# Designing a minibinder for a DUF3305 protein

The target is a DUF3305 domain-containing protein from Pseudomonadota. Its binding site is mostly a surface of strands, bordered by proline-rich loops and a bit of helix.

Target sequence: MQHPSFTAAVLMQWTRLNDRWQSEKWEAVGVTGDEGAPPPPTLPGPVLLHQDHASARWLHPGYALTLYRDEAEGYYLNLSAPQPFVFVTWRLEDGMARPTSLTLSYNEAARMMDAGEQVDGVPMPEPWRASLAAFVALHYRPETKRNRARPPSFKGARRDEP

Starting binder, 63 residues long: QRNFFALTAEEFRNALKSIRRMARKGDPDAVRRVLRVLQTQLEVIDVSEEDRAEFEYFVRRYL

A model of the two together, with the target as the first chain:
Amino acid sequence: MQHPSFTAAVLMQWTRLNDRWQSEKWEAVGVTGDEGAPPPPTLPGPVLLHQDHASARWLHPGYALTLYRDEAEGYYLNLSAPQPFVFVTWRLEDGMARPTSLTLSYNEAARMMDAGEQVDGVPMPEPWRASLAAFVALHYRPETKRNRARPPSFKGARRDEP
Amino acid sequence: QRNFFALTAEEFRNALKSIRRMARKGDPDAVRRVLRVLQTQLEVIDVSEEDRAEFEYFVRRYL
Repeated sequence: MQHPSFTAAVLMQWTRLNDRWQSEKWEAVGVTGDEGAPPPPTLPGPVLLHQDHASARWLHPGYALTLYRDEAEGYYLNLSAPQPFVFVTWRLEDGMARPTSLTLSYNEAARMMDAGEQVDGVPMPEPWRASLAAFVALHYRPETKRNRARPPSFKGARRDEP
Repeated sequence: QRNFFALTAEEFRNALKSIRRMARKGDPDAVRRVLRVLQTQLEVIDVSEEDRAEFEYFVRRYL
């Protein structure tokens, strides 16, 4: 069974701060499509898009984002939020914030934050939102309690649970 | 609009400068990867005629 996947590029922003405890900030600010591209054997290095004294923006191409059925609840919760997000996990490596993974699952993002990872939410592109909604419709079965049609439990038959 | 993150026209131009450097270094896989991102960007931004022409030149050569 194939898992739907997207190829993405991540935009990371560096910003200089006037703060006595933090002289700079890194954050993911967006994603864009890397359409038609197979995953590379190795990731290409980041591309500097803009730099001045106060800020810099870096493009990180070549990231795969794959949908899994066991994350369907996390996808559903994300789609139910006022602003659905792409969650970008990143780490500071040699003075640069480097994305390590992407997820559309609210639950996976929460687990990564609990594990101490840096996770940023960026707006979910509409084509991915549409694909995610279709995936959730096929694979998400919320846990519910119901009376079923019941040869084994008690007299009245009820609708079977999915 | 809920499309992909949109680069500025200046950032698109700077990405083209990076493509030129990657091509000079003989790194065609990096060139292709960045070109595919820019191809998606042209669905959501407008760029100068000059920058579009350079983009199209690289597409013909590498994609």

The binder meets the site with its N-terminal loop and first two helices. Each round mutates the incumbent, the best design so far, and compares the variant with it. All structures and effects here are computed from a structural model, so they are plausible but have not been measured.

## Round 1: E11R

What happens when the binder's E11 becomes arginine?

E11R is expected to reduce affinity sharply. From the first helix, E11 rests against target L49 and forms a salt bridge with target R57. Arginine would replace that attraction with repulsion, which probably explains why the model can no longer place the binder reliably. The starting design remains the incumbent.

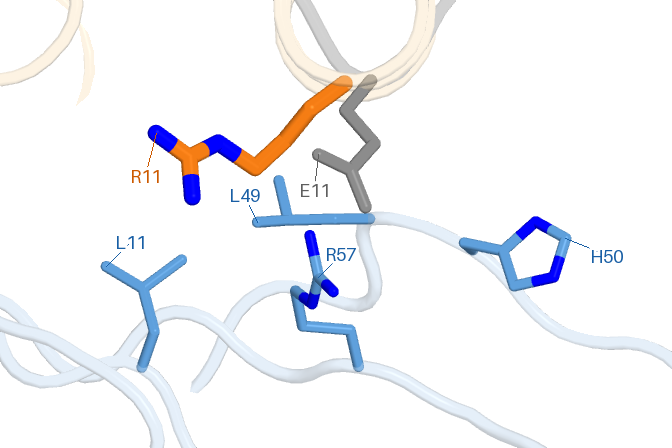
E11R is overlaid on the earlier pose near target L49, H50 and R57, with the old side chain gray, the new one orange and target residues blue. The close-ups each come from a single predicted structure, whose polar contacts are dashed; the discussion ignores those that don't recur across predictions.

## Round 2: F4S, F5A and N14R

How does the binder fare with F4S, F5A and N14R together?

A large drop in affinity is expected, and the mutations are discarded. In the binder's loop, F4 lies against target T32, G33, P125, P127 and W128, while serine makes no lasting contact. F5 covers target L11, V29, G30 and R57 and hydrogen-bonds to V31 through its backbone, whereas alanine reaches only T32. Binder R14 still touches target L49, but its hydrogen bond shifts from that residue's backbone to L48's. Lost hydrophobic surface is a plausible cause, though no one mutation can be blamed.

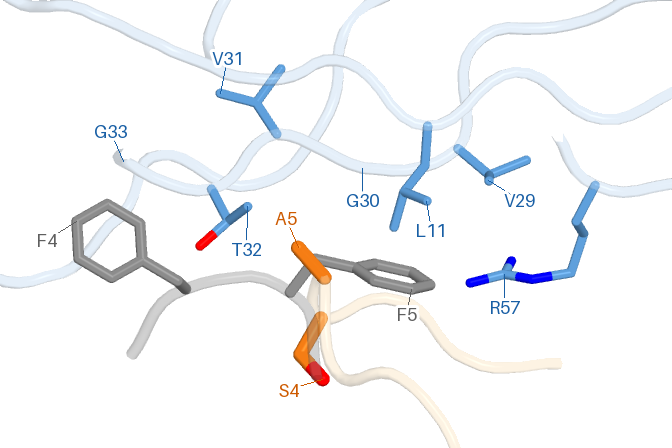
F5A and F4S are shown with target L11, V29 to G33 and R57.

## Round 3: R2P, F4G and M22R

What comes of combining R2P, F4G and M22R?

The trio is expected to enhance affinity and becomes the incumbent. Binder P2 keeps the backbone hydrogen bond to target E126, while G4 gives up nearly all of the phenylalanine's contacts. Nearby, binder N3 gains a backbone hydrogen bond to target T32, and F5 shifts from V29 and R57 toward V31 and T32, losing its backbone bond to V31.

In the first helix, M22 only grazes target V47, but R22 hydrogen-bonds to the backbone of P44 and P46. Arginine's long reach and hydrogen-bond donors suit the carbonyls of such a loop. This round cannot divide the credit, but it suggests the ring at position 4 is dispensable.

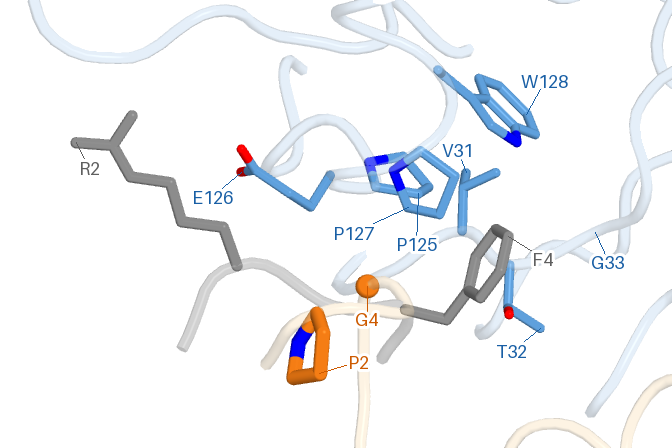
F4G and R2P appear beside target V31 to G33 and P125 to W128.

## Round 4: Q39R

Does Q39R in the binder's second helix make a difference?

Affinity is expected to stay about the same. Neither glutamine nor arginine engages the target consistently here, so the added charge apparently finds no partner. The incumbent keeps Q39.

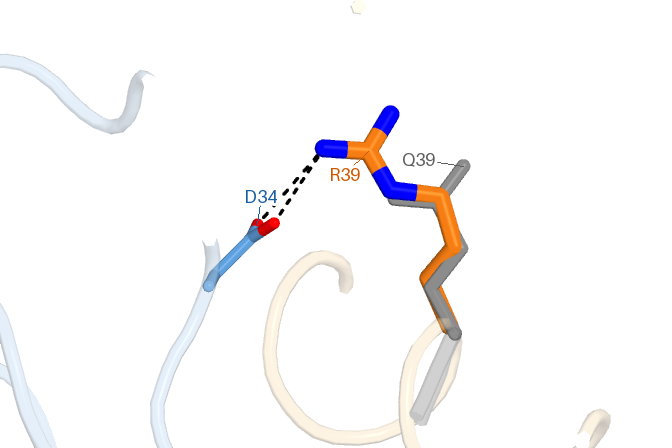
Q39R is shown with target D34.

## Round 5: F5L

What is the effect of F5L in the binder's loop?

This mutation is expected to reduce affinity, so F5 stays. Leucine touches the same target residues as phenylalanine, L11, G30, V31 and T32, and binder L7 gains contact with target L49. The contacts alone do not explain the loss. Perhaps a broad, flat ring covers the strand surface better than a smaller, branched side chain.

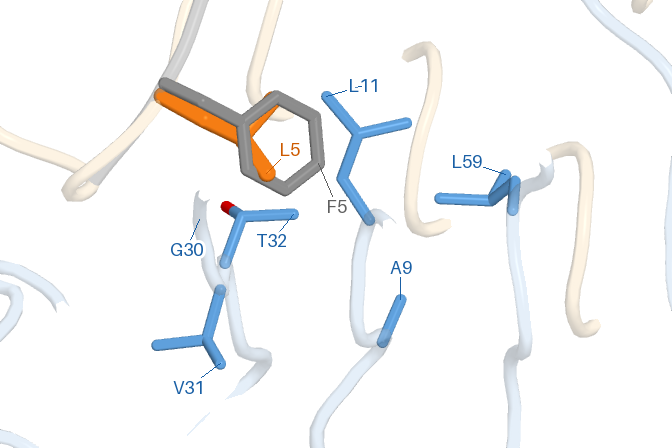
F5L is drawn with target A9, L11, G30 to T32 and L59.

## Round 6: R22A

What follows when binder R22 is changed to alanine?

Lower affinity is expected from R22A, and it is not kept. Alanine cannot make the hydrogen bonds to the backbone of target P44 and P46, and binder A30 also loses touch with P44. This suggests that the arginine holds on to the target's loop and contributes to the gain in round 3.

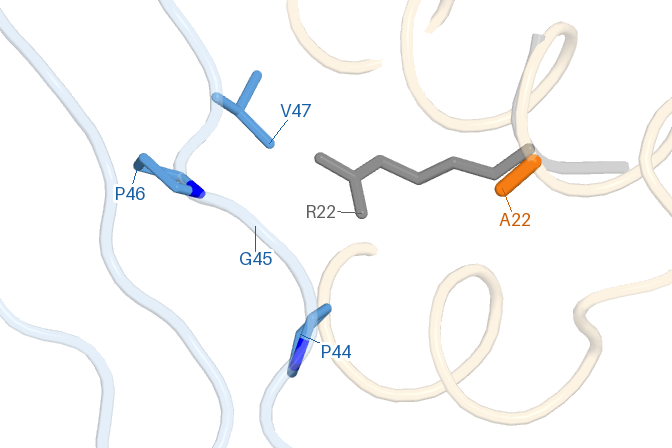
R22A is shown beside target P44 to V47.

## Round 7: E10K

How does the charge reversal E10K in the first helix play out?

It is expected to leave affinity essentially unchanged, and the incumbent stands. Binder E10 only brushes target H50, and lysine finds no stable partner. Some second-helix contacts rearrange, including loss of a salt bridge from binder R36 to target D34. Unlike its neighbor E11, E10 seems too peripheral for its charge to matter much.

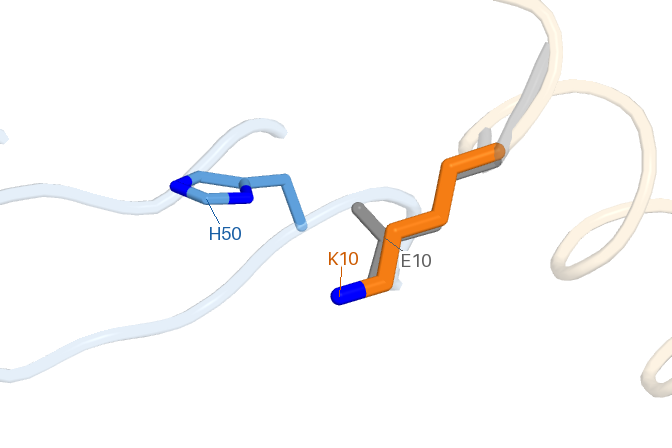
E10K appears with target H50.

## Round 8: P2A, E11R and R33K

What do P2A, E11R and R33K do as a set?

They are expected to reduce affinity severely and are dropped. In the incumbent, P2 bonds to the backbone of target E126 and E11 pairs with target R57. Binder R33 lies along target T7, P40, P44 and G62 and hydrogen-bonds to the backbone of P38. The variant has no dependable bound position, so its contacts cannot be read. E11R has that effect alone in round 1, leaving the roles of the other two unknown.

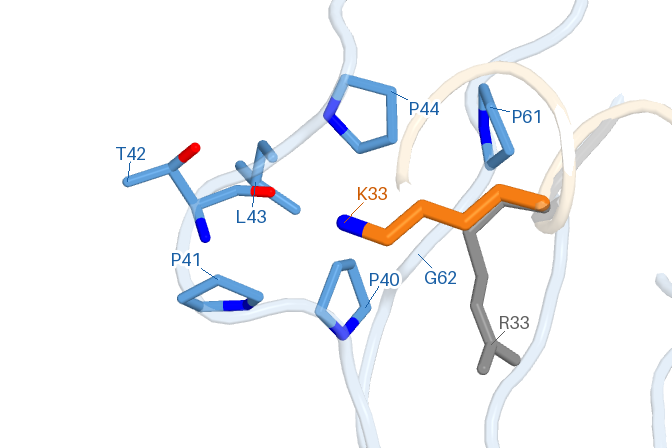
R33K is overlaid on the earlier pose with target P40 to P44, P61 and G62.

## Round 9: R22I

How does isoleucine compare with arginine at binder position 22?

R22I is expected to reduce affinity, and arginine is retained. Isoleucine just grazes target V47, the hydrogen bonds to P44 and P46 disappear, and binder A30 again loses P44. Taken with R22A, this suggests that hydrophobic bulk does not substitute for polar contact with the loop's backbone.

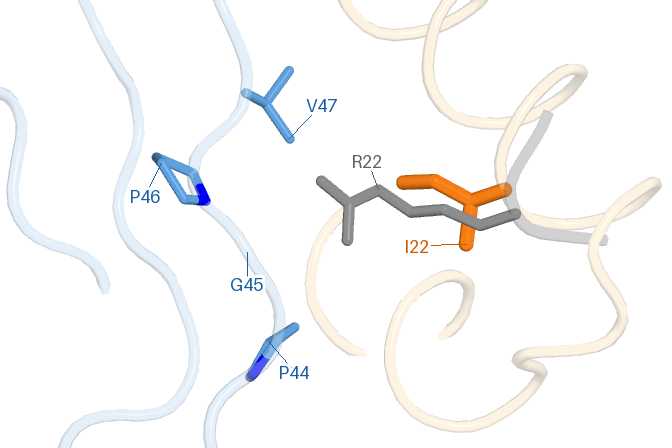
R22I is drawn next to target P44 to V47.

## Round 10: E11R, N14D and R33L

Where do E11R, N14D and R33L take the design?

The expected result is a steep reduction in affinity, so the incumbent stays. The mutations remove the side chains that pair with target R57 and hydrogen-bond to the backbones of L49 and P38, respectively. Again, the model cannot settle on a binding arrangement. E11R could account for this by itself, so little is learned about N14D or R33L.

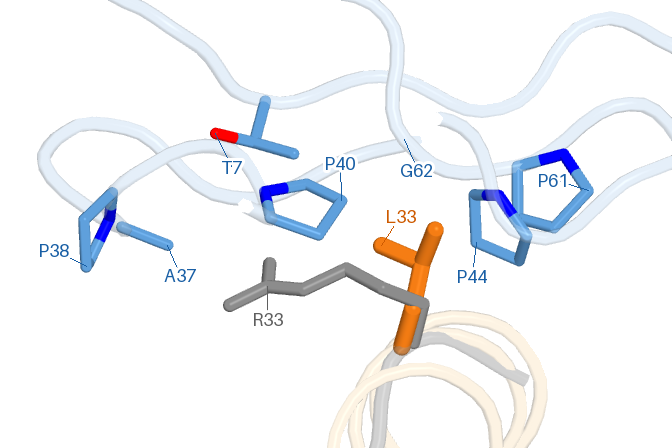
R33L is overlaid on the earlier pose with target T7, A37, P38, P40, P44, P61 and G62.

## Round 11: E11Y

What if binder E11 becomes tyrosine?

E11Y is also expected to reduce affinity greatly and is set aside. Glutamate sits against target L49 and H50 while pairing with R57, but with tyrosine no reliable complex emerges. Because tyrosine is neutral, repulsion cannot explain both substitutions at this position. Their common features are a lost salt bridge and added bulk.

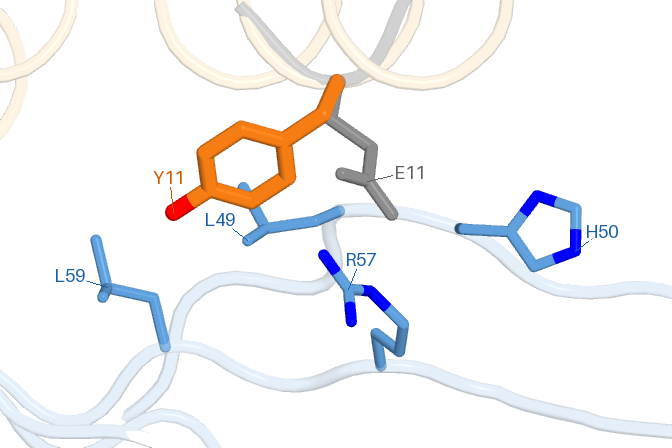
E11Y is overlaid on the earlier pose near target L49, H50, R57 and L59.

## Round 12: R33A

What does R33A do in the binder's second helix?

It is expected to enhance affinity, and this variant becomes the incumbent. Arginine's contacts with target T7, P40, P44 and G62 and its hydrogen bond to P38 give way to a small contact between alanine and P61. Binder R36 also loses its salt bridge to target D34. The contacts do not account for the gain. Possibly a compact, helix-favoring residue fits beside the prolines more easily than a long, charged one.

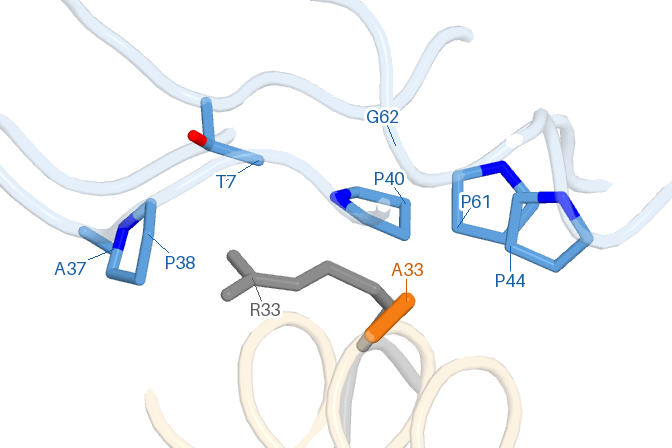
R33A is shown with target T7, A37, P38, P40, P44, P61 and G62.

## Round 13: F5E, A6F and A15M

What is the outcome of F5E, A6F and A15M?

Affinity is expected to fall a long way, and none is carried forward. Binder E5 leaves the patch formed by target L11, G30, V31 and T32. F6 takes it over, also touching L59 and making a backbone hydrogen bond to R57, which A6 only skims. M15 presses against target L49 and L59, where alanine has just faint contact with V47 and L49.

Meanwhile, binder N3 loses its bond to target T32, and N14 its packing against L49. Moving the ring along by one position may distort the loop, though the mutations are not tested separately.

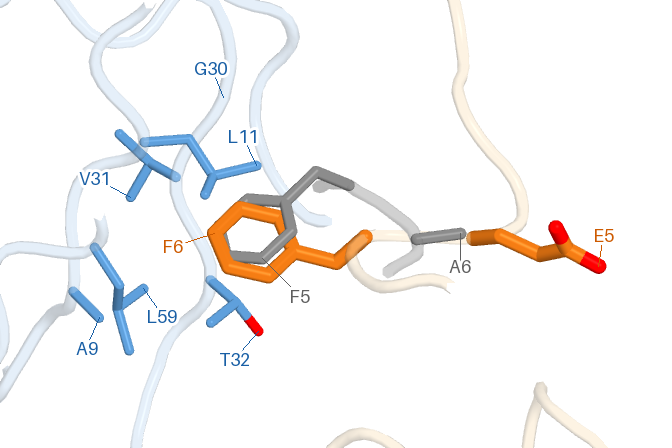
A6F and F5E appear with target A9, L11, G30 to T32 and L59.

## Round 14: F5Y, R22G and Q41R

How do F5Y, R22G and Q41R affect the design?

Together they are expected to reduce affinity heavily, leaving the incumbent in place. Of phenylalanine's target partners, binder Y5 retains only L11, perhaps because its hydroxyl fits the patch poorly. G22 loses the hydrogen bonds to target P44 and P46. R41 merely brushes target T32, from a position with no regular contact in the incumbent. The changes at 5 and 22 may both contribute.

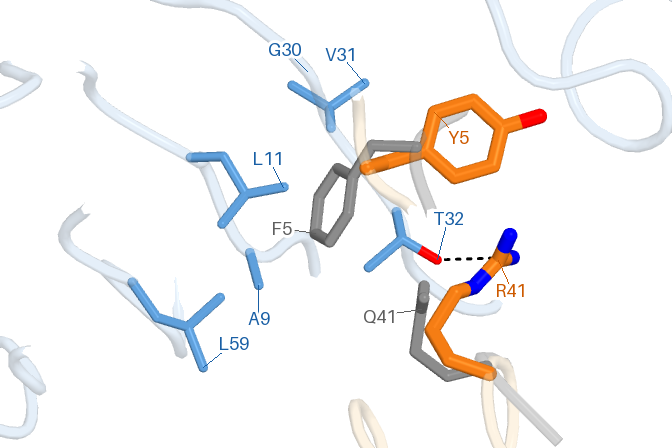
F5Y and Q41R are drawn with target A9, L11, G30 to T32 and L59.

## Round 15: A15L, A33Y and Q41E

What happens with A15L, A33Y and Q41E?

A large reduction in affinity is expected, and the set is not adopted. Binder L15 makes fuller contact than alanine, reaching target V47, L49 and L59. Y33 extends beyond target P61 to T7, P40 and G62 and hydrogen-bonds to the backbone of A8 and G62. E41 hardly reaches target T32.

However, binder N14 loses its packing against L49, R22 its bond to P46, and R36 its contact with A37. The bulkier residues may push the helices out of position, although none is isolated as the cause.

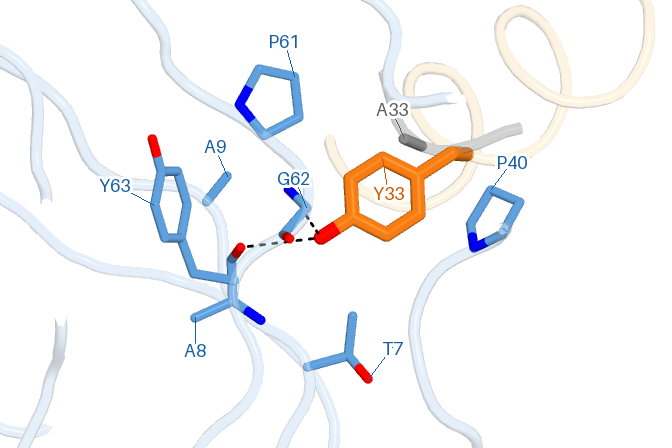
A33Y is shown with target T7 to A9, P40 and P61 to Y63.

## Round 16: S18D, R22G and T40S

What results from S18D, R22G and T40S?

Little change in affinity is expected, and the incumbent is retained. Binder D18 touches target V47 as serine does, G22 gives up the bonds to P44 and P46, and S40 only skims target T32, to which threonine hydrogen-bonds. The contacts do not explain why these losses are tolerated. The other mutations may compensate, so the value of R22 seems to depend on its surroundings.

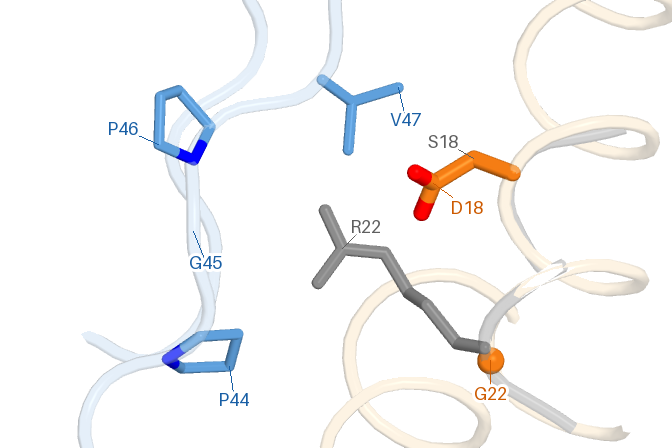
R22G and S18D appear beside target P44 to V47.

## The final design

The best design overall comes from round 12 and carries R2P, F4G, M22R and R33A. It is expected to have much higher affinity than the starting binder, and its interface is modelled with confidence.

Final sequence: QPNGFALTAEEFRNALKSIRRRARKGDPDAVRAVLRVLQTQLEVIDVSEEDRAEFEYFVRRYL

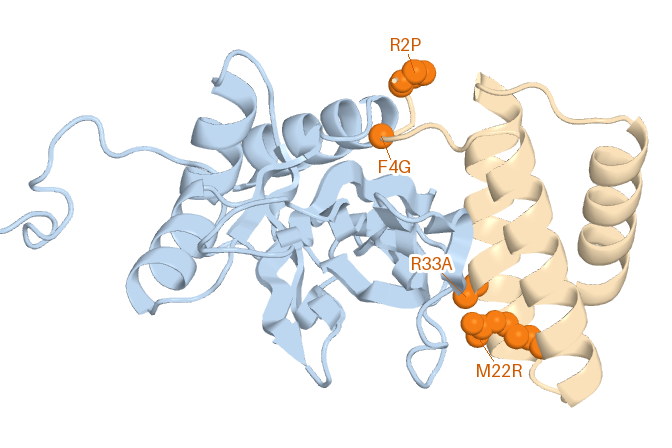
The final complex is shown with the target pale blue, the binder pale orange and the side chains that differ from the start as orange spheres.

## What does this target want from a binder?

The predictions most strongly favor glutamate at binder position 11, paired with target R57. They also favor phenylalanine at 5, over target L11 and G30 to T32, and a small alanine at 33, against P61. At 22, arginine reaching the backbone of P44 and P46 is preferred to alanine or isoleucine, although one combination manages without it.

Other contacts support the modelled interface but are not tested singly. Binder P2 and N3 make backbone hydrogen bonds to target E126 and T32, N14 bonds to L49, T40 bonds to T32, and hydrophobic V37 rests on T32 and L59. Positions 10 and 39 tolerate a positive charge without benefit.

The predictions argue against arginine or tyrosine at 11 and against replacing F5, even with leucine. Larger residues at 15, and tyrosine at 33, call for caution, since they appear only in combinations that fare much worse. On this target, more contacts do not necessarily mean higher predicted affinity.